Fitting a nanobody to a putative tail fiber protein

The site on this target posed a mixed chemical problem. Its strands and loops presented aspartates, which are costly to take out of water, beside tyrosines, a leucine and small polar side chains, so a binder had to suit charged and uncharged surface at once. The target was the gp53-like C-terminal domain-containing protein from Enterobacteriaceae, a putative tail fiber protein, and the sequence may cover only one domain.

Target sequence: MQLGKNGWSCNPRTGLIEQWGQGGALGNDGSRYESFPHYMTAAFSATVTAINMPKNGVRGGDMGAYNLSSSGMLVTNDDYPVEGYYWRVIGYTPTC

Starting nanobody: EVQLVESGGGLVQAGGSLRLSCVASGINLSNNLNAWYRQPPGNERDWVATIRGGNINYADSVKGRFTVSRDNAKNTLYLQMNSLEPEDTATYYCWDLKYQIWGQGTLVTVSS

Structure prediction before any mutation:
Amino acid sequence: MQLGKNGWSCNPRTGLIEQWGQGGALGNDGSRYESFPHYMTAAFSATVTAINMPKNGVRGGDMGAYNLSSSGMLVTNDDYPVEGYYWRVIGYTPTC
Amino acid sequence: EVQLVESGGGLVQAGGSLRLSCVASGINLSNNLNAWYRQPPGNERDWVATIRGGNINYADSVKGRFTVSRDNAKNTLYLQMNSLEPEDTATYYCWDLKYQIWGQGTLVTVSS
């Protein structure tokens, strides 16, 4: 297990693994490939949540996650720059 | 109907170069997000590079060796692969975000 801003935790009985991290700023039309820190053989679900500039008050970026695989995913941002983002993935690993 | 068709794959010796093409029909690649992925034998598809407008990103394993470009007049995405290594052996796919479609792939084999 690795606990921190970027980390992972797994259940050795089931192989269920959670992984998470923080991405840096992305401009409008920006993208970044996020690699997962721990080995998985399957990825089930992922989320990405924008860290917006609150004083703008009106809009954040329009973020997406695509082509989720056991090793990573493509993160995209449209519409408005973001100061960063949180990401999380759930999957299966045989190696806790 | 939207299609992506890759070509340019083949057998090449280590240290060699290849240029892959991805021709789109039914979609305009201009201002669209496109990517190259590759699938080594027995493995998942791995991300290689992404292009959208002037924003181009590469996987660490290919930086400095691979170059993505797009010719909007020909509606074609390119992947120039230089200094090829046996670890670059894979089926290479292009992908389009707007329609979330893949091409059929083109096989690249790099031998010692």
């Amino acid at each position: 297990m690795q606990l921190g801003k970027n980390g992972w935790s797994c259940n050795p009985r089931t192989g269920l693994i959670e992984q998470w991290g923080q991405g840096g700023a992305l401009g409008n039309d920006g993208s970044r490939y996020e690699s997962f820190p721990h080995y998985m053989t399957a990825a089930f679900s992922a989320t990405v949540t924008a860290i917006n500039m609150p004083k703008n008050g009106v809009r954040g970026g329009d973020m997406g996650a695509y082509n989720l695989s056991s090793s990573g995913m493509l993160v995209t941002n449209d519409d408005y720059p973001v100061e960063g983002y949180y990401w999380r993935v759930i999957g299966y690993t045989p190696t806790c | 109907e939207v299609q992506l068709v890759e070509s340019g794959g083949g057998l090449v010796q280590a240290g060699g170069s290849l240029r892959l093409s991805c021709v789109a029909s039914g979609i305009n690649l201009s201002n669209n997000l496109n990517a190259w992925y590759r699938q080594p034998p027995g493995n998942e598809r791995d991300w290689v590079a992404t292009i959208r407008g002037g924003n181009i990103n590469y996987a660490d394993s290919v930086k400095g060796r691979f170059t993505v470009s797009r010719d909007n007049a020909k509606n074609t995405l390119y992947l120039q692969m230089n200094s090829l290594e046996p670890e670059d052996t894979a089926t290479y796919y292009c992908w389009d975000l707007k329609y979330q479609i893949w091409g059929q792939g083109t096989l690249v084999t790099v031998s010692s």

All structures and effects described here came from computational predictions, and none was measured. Residues are numbered sequentially along each chain, without an antibody numbering scheme, and substitutions always refer to the binder.

In the starting model, the binder's CDR2 faced the target's D29 and D78, while CDR3 lay against its Y66 and N67. Framework residues also took part: Y37 and W102 met the target's N67, E44 its S70, and W47 its Y33.

The first design carried L33→M/N57→T. In CDR1, L33 had only grazed the target's S31, L74 and T76, and in CDR2, N57 had brushed its S31. The predicted effect on binding was strongly detrimental. The variant could not be placed reliably on the target, and such faint original contacts explained neither the loss nor which substitution caused it.

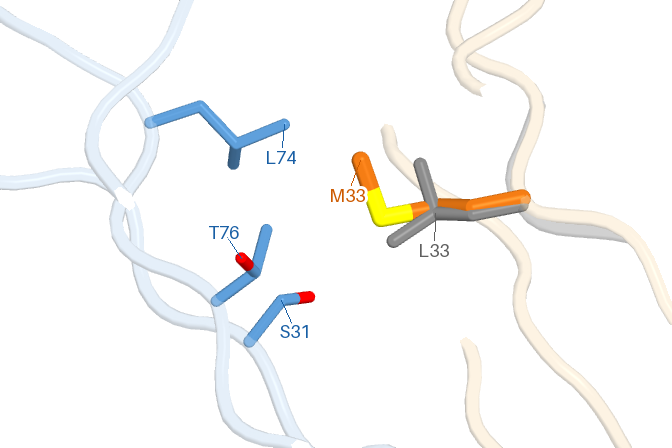
L33→M is shown near the target's S31, L74 and T76, with the old side chain gray, the new one orange and target residues blue. These views use one predicted model apiece and draw its polar contacts as dashes; the description keeps to bonds found in a majority of the models.

N31→R changed a CDR1 residue with no consistent target contact. Given this substitution, the variant was expected to roughly equal the starting design in binding. The arginine found no partner either, and the binder's N55 lost its hydrogen bond to the backbone of the target's D29. A charge out of reach of the target apparently added little.

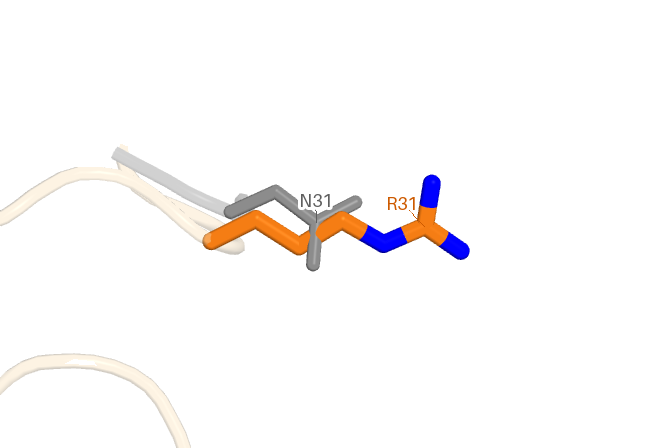
N31→R is shown, with no target residue close enough to draw.

R52→H replaced a CDR2 arginine that rested against the target's D29 and formed salt bridges with D29 and D78. Following the substitution, predicted binding was essentially unaltered. Histidine still lay against D29 and hydrogen bonded to its backbone, which may have compensated for the lost salt bridges. The arginine was retained.

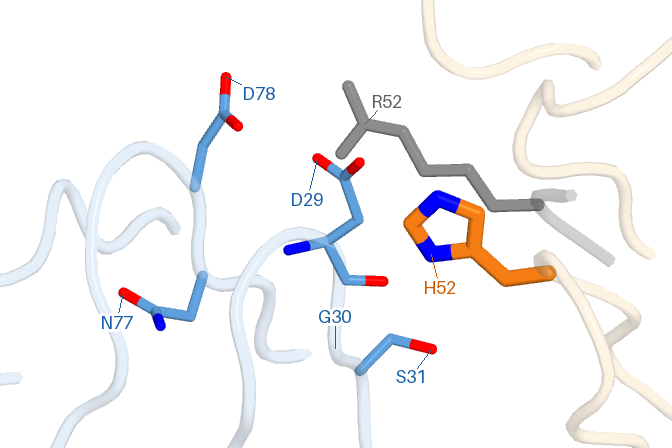
R52→H is shown with the target's D29, G30, S31, N77 and D78.

N55→Y altered the CDR2 asparagine that hydrogen bonded to the backbone of the target's D29. There was reason to expect weaker binding, and no dependable pose emerged. Since that bond had disappeared harmlessly with N31→R, the bulk of the tyrosine was a likelier cause than the bond's loss.

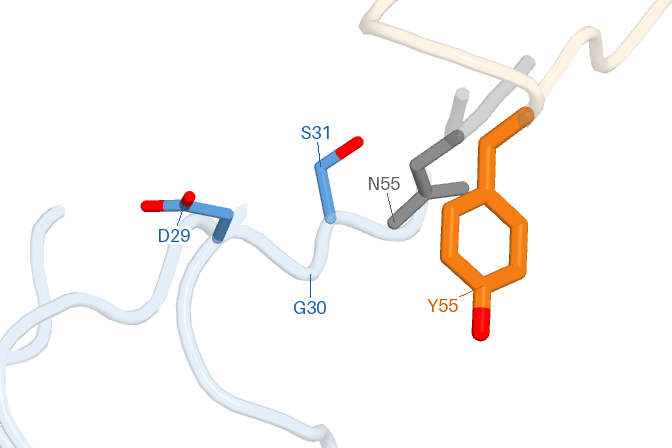
N55→Y is shown with the target's D29, G30 and S31.

R52→Q/L97→I changed both the arginine at the target's aspartates and a CDR3 leucine that leaned on the target's Y66. Predicted binding strength seemed lower than for the starting design, and the pose was uncertain. Glutamine removed a charge and isoleucine branched closer to the backbone, and either could have disturbed the fit.

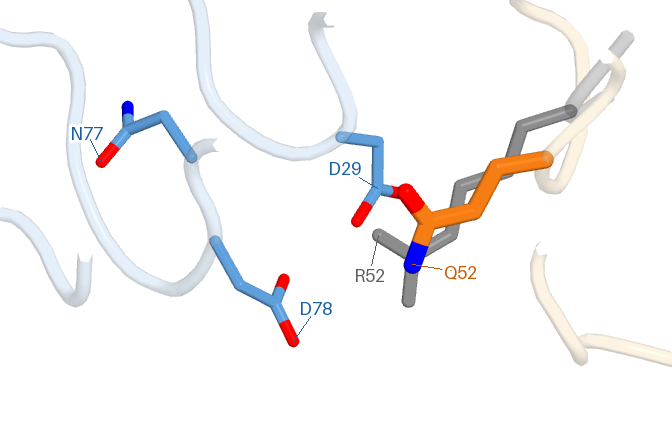
R52→Q is shown with the target's D29, N77 and D78.

N28→T changed another CDR1 residue without a lasting target contact. Its computed effect on binding was about neutral. Threonine also stayed clear of the target, which probably explained the indifference, and the binder's N55 again lost its backbone hydrogen bond.

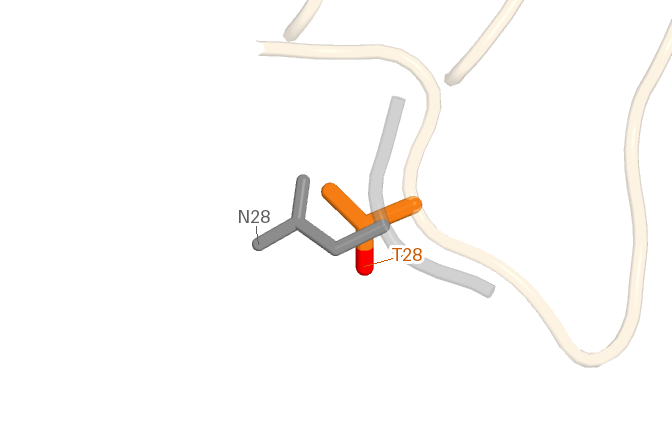
N28→T is shown, with no target residue near enough to appear.

R52→I put a branched hydrocarbon where arginine had paired with the target's D29 and D78. This variant was expected to fall far short of the starting design in binding, and it had no reliable pose. Unlike histidine, the isoleucine side chain could offer no hydrogen bond, so it probably left the acidic patch poorly satisfied.

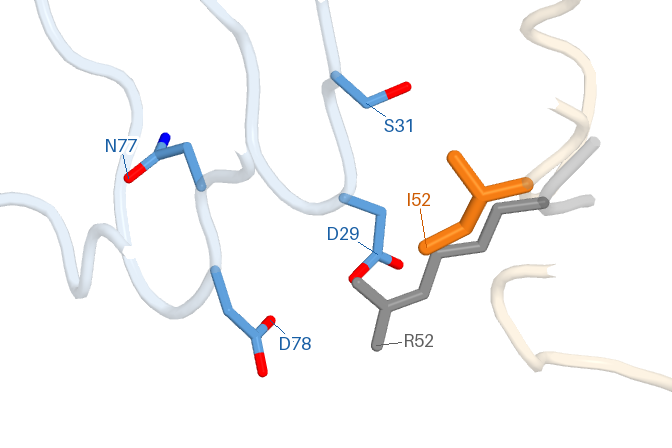
R52→I is shown with the target's D29, S31, N77 and D78.

L33→F/R52→G enlarged the leucine lying lightly against the target's S31, L74 and T76, and removed the side chain that bridged to its aspartates. Following these substitutions, modelled binding was greatly reduced, with no trustworthy placement. Losing the arginine was a plausible cause, although crowding by phenylalanine could not be excluded.

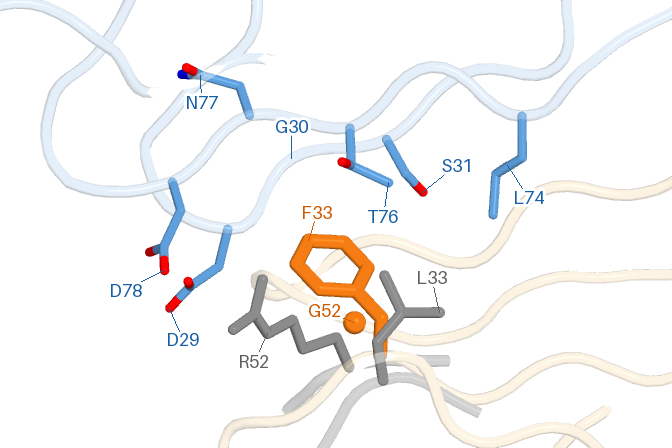
L33→F/R52→G is shown with target residues including D29, S31, L74, T76 and D78.

R52→G/L97→F removed the same salt-bridging arginine and made the leucine at the target's Y66 aromatic. There was reason to expect much weaker binding, and the pose was again unresolved. The glycine shared with the previous design drew suspicion, but it was never tested alone. The starting design remained the best design so far.

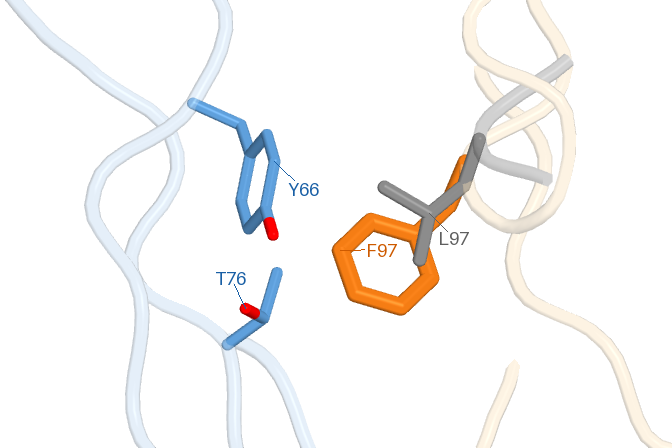
L97→F is shown with the target's Y66 and T76.

N31→R/G53→K changed a CDR1 and a CDR2 position, neither of which had touched the target consistently. Predicted binding strength seemed higher than for the starting design. R31 still made no steady contact, whereas K53 lay against the target's D29 and formed a salt bridge with it. Because N31→R alone had been neutral, the lysine probably supplied the gain. Both substitutions were carried forward in the new best design so far.

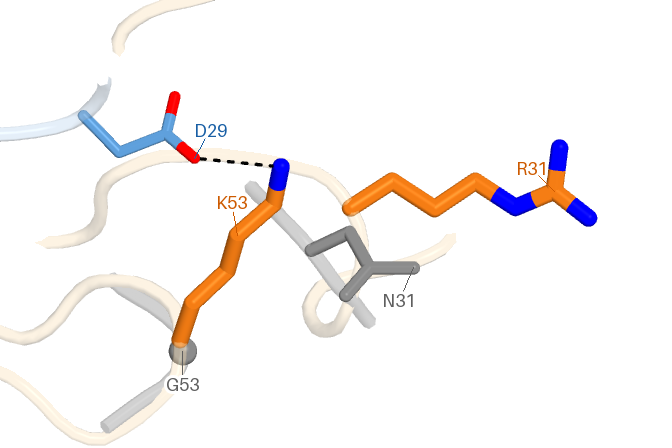
N31→R/G53→K is shown with the target's D29.

R52→L, made on this new background, replaced the arginine paired with the target's D29 and D78. Its predicted effect on binding was strongly detrimental. Leucine still touched D29 but formed no salt bridge. Nonpolar contact seemed a poor match for the carboxylates, even with the binder's K53 next door.

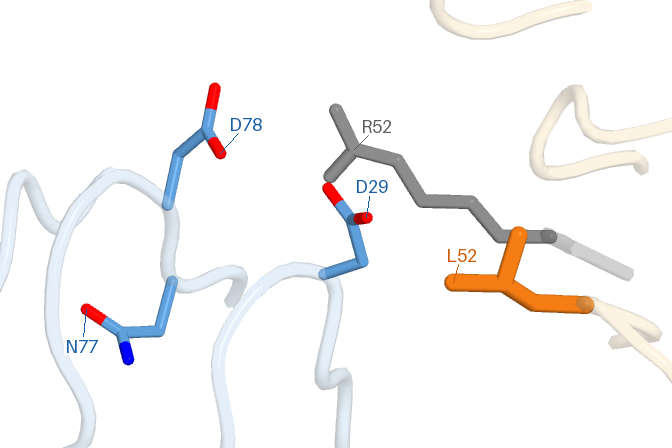
R52→L is shown with the target's D29, N77 and D78.

W95→F shrank a CDR3 tryptophan that lay across the target's Y66, N67 and L74. The variant was expected to bind far less well than the best design so far, and it could not be positioned with confidence. Aromatic character alone was apparently insufficient, perhaps because the smaller ring covered too little of this patch.

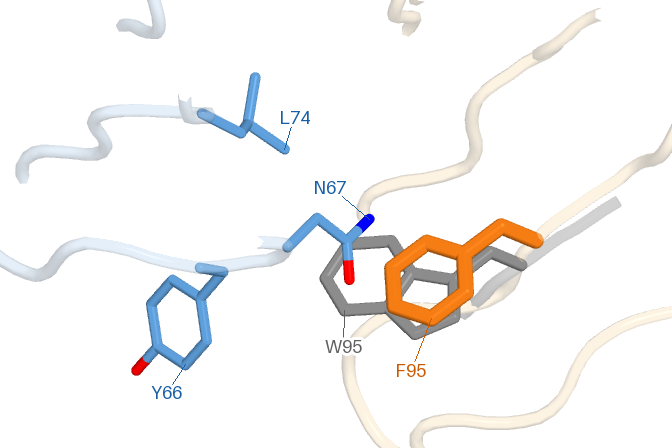
W95→F is shown with the target's Y66, N67 and L74.

W95→S exchanged the same tryptophan, with its contacts to the target's Y66, N67 and L74, for a small polar residue. Predicted binding was sharply reduced, again without a credible pose. Together with the phenylalanine result, this suggested that the broad indole ring was an anchor.

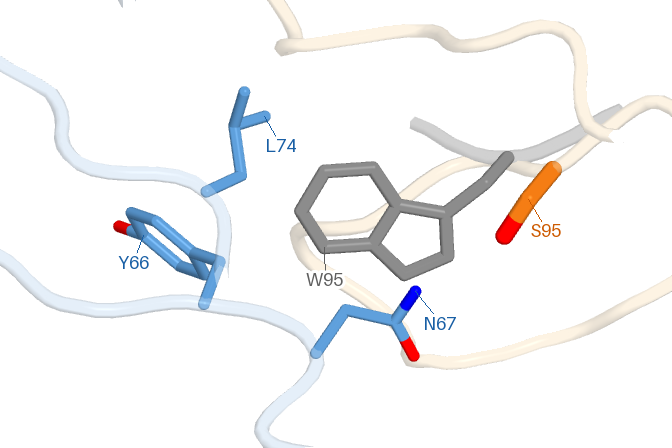
W95→S is shown with the target's Y66, N67 and L74.

R52→K offered the target's D29 and D78 a different cation in place of their arginine partner. There was reason to expect stronger binding. Lysine preserved the salt bridges and the contact with D29. Elsewhere, the binder's L33 settled against the target's T76, W47 against its L74, and N55 against its D29. The slimmer side chain may have let the surfaces close more snugly, and K52 joined the best design so far.

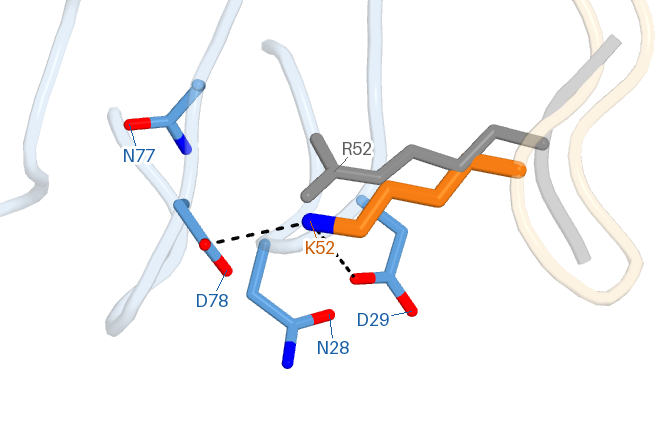
R52→K is shown with the target's N28, D29, N77 and D78.

N55→L/L97→W replaced the asparagine now resting on the target's D29 and the leucine now touching its Y66 and T76. Predicted binding strength seemed far lower than for the best design so far, and no firm pose was found. A hydrocarbon beside an aspartate or an oversized ring in CDR3 could each have been responsible.

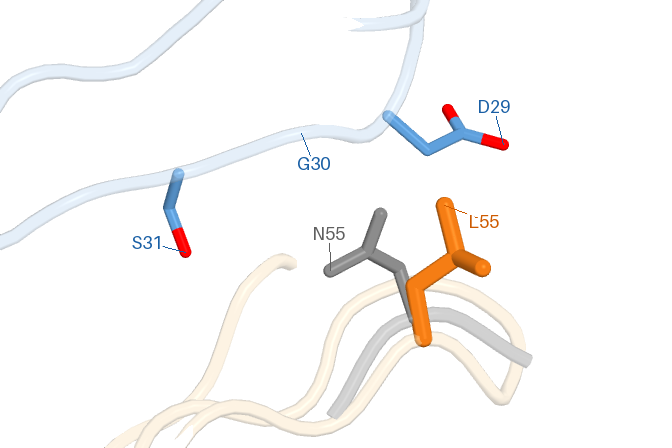
N55→L is shown with the target's D29, G30 and S31, with the variant laid onto the earlier design's pose.

L97→R/Y99→R changed that leucine at the target's Y66 and T76, along with a CDR3 tyrosine that had no stable target contact. The predicted effect on binding was favorable, and both substitutions were kept. R97 maintained the contacts with Y66 and T76, while adding a hydrogen bond to T76 and a salt bridge to the target's D78. R99 remained unengaged. The contacts pointed to R97, whose long chain could pack like leucine and still deliver a charge, although neither substitution was tested alone.

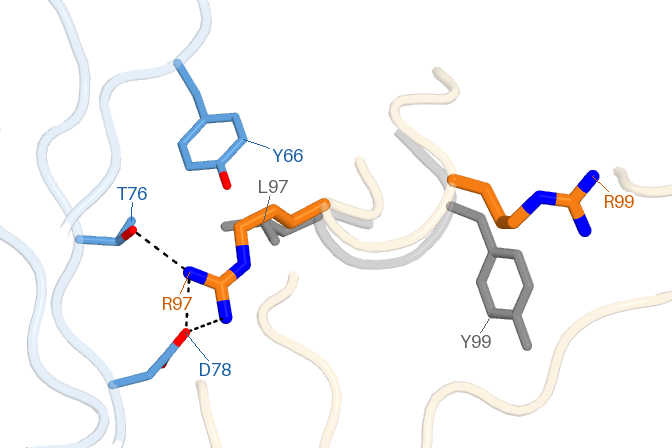
L97→R/Y99→R is shown with the target's Y66, T76 and D78.

This design, carrying N31→R/R52→K/G53→K/L97→R/Y99→R, was the best overall. It had a confidently modelled interface and was predicted to bind far better than the starting nanobody.

Final sequence: EVQLVESGGGLVQAGGSLRLSCVASGINLSRNLNAWYRQPPGNERDWVATIKKGNINYADSVKGRFTVSRDNAKNTLYLQMNSLEPEDTATYYCWDRKRQIWGQGTLVTVSS

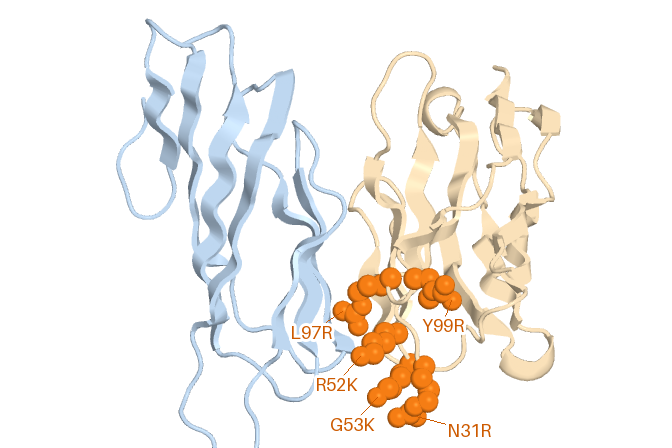
The final complex is shown with the target pale blue, the binder pale orange and the side chains that differ from the start as orange spheres.

The predictions favored positive charge placed within reach of the target's aspartates: lysine at binder position 52 for D29 and D78, lysine at 53 for D29, and probably arginine at 97 for D78. They also favored tryptophan at 95, against the target's Y66 and N67. Around these, the binder's Y37 and W102 met the target's N67, Q100 its Y66, W47 its Y33 and L74, and E44 its S70, although none of these was varied. The binder's T50 and N57 hydrogen bonded to the target's S31.

The predictions argued against aliphatic residues at binder position 52, smaller residues at 95 and tyrosine at 55. With less certainty, since these came in pairs, they disfavored glycine at 52, replacement of L33 and aromatic rings at 97. Substitutions at 28 and 31, which did not reach the target, offered no predicted benefit on their own.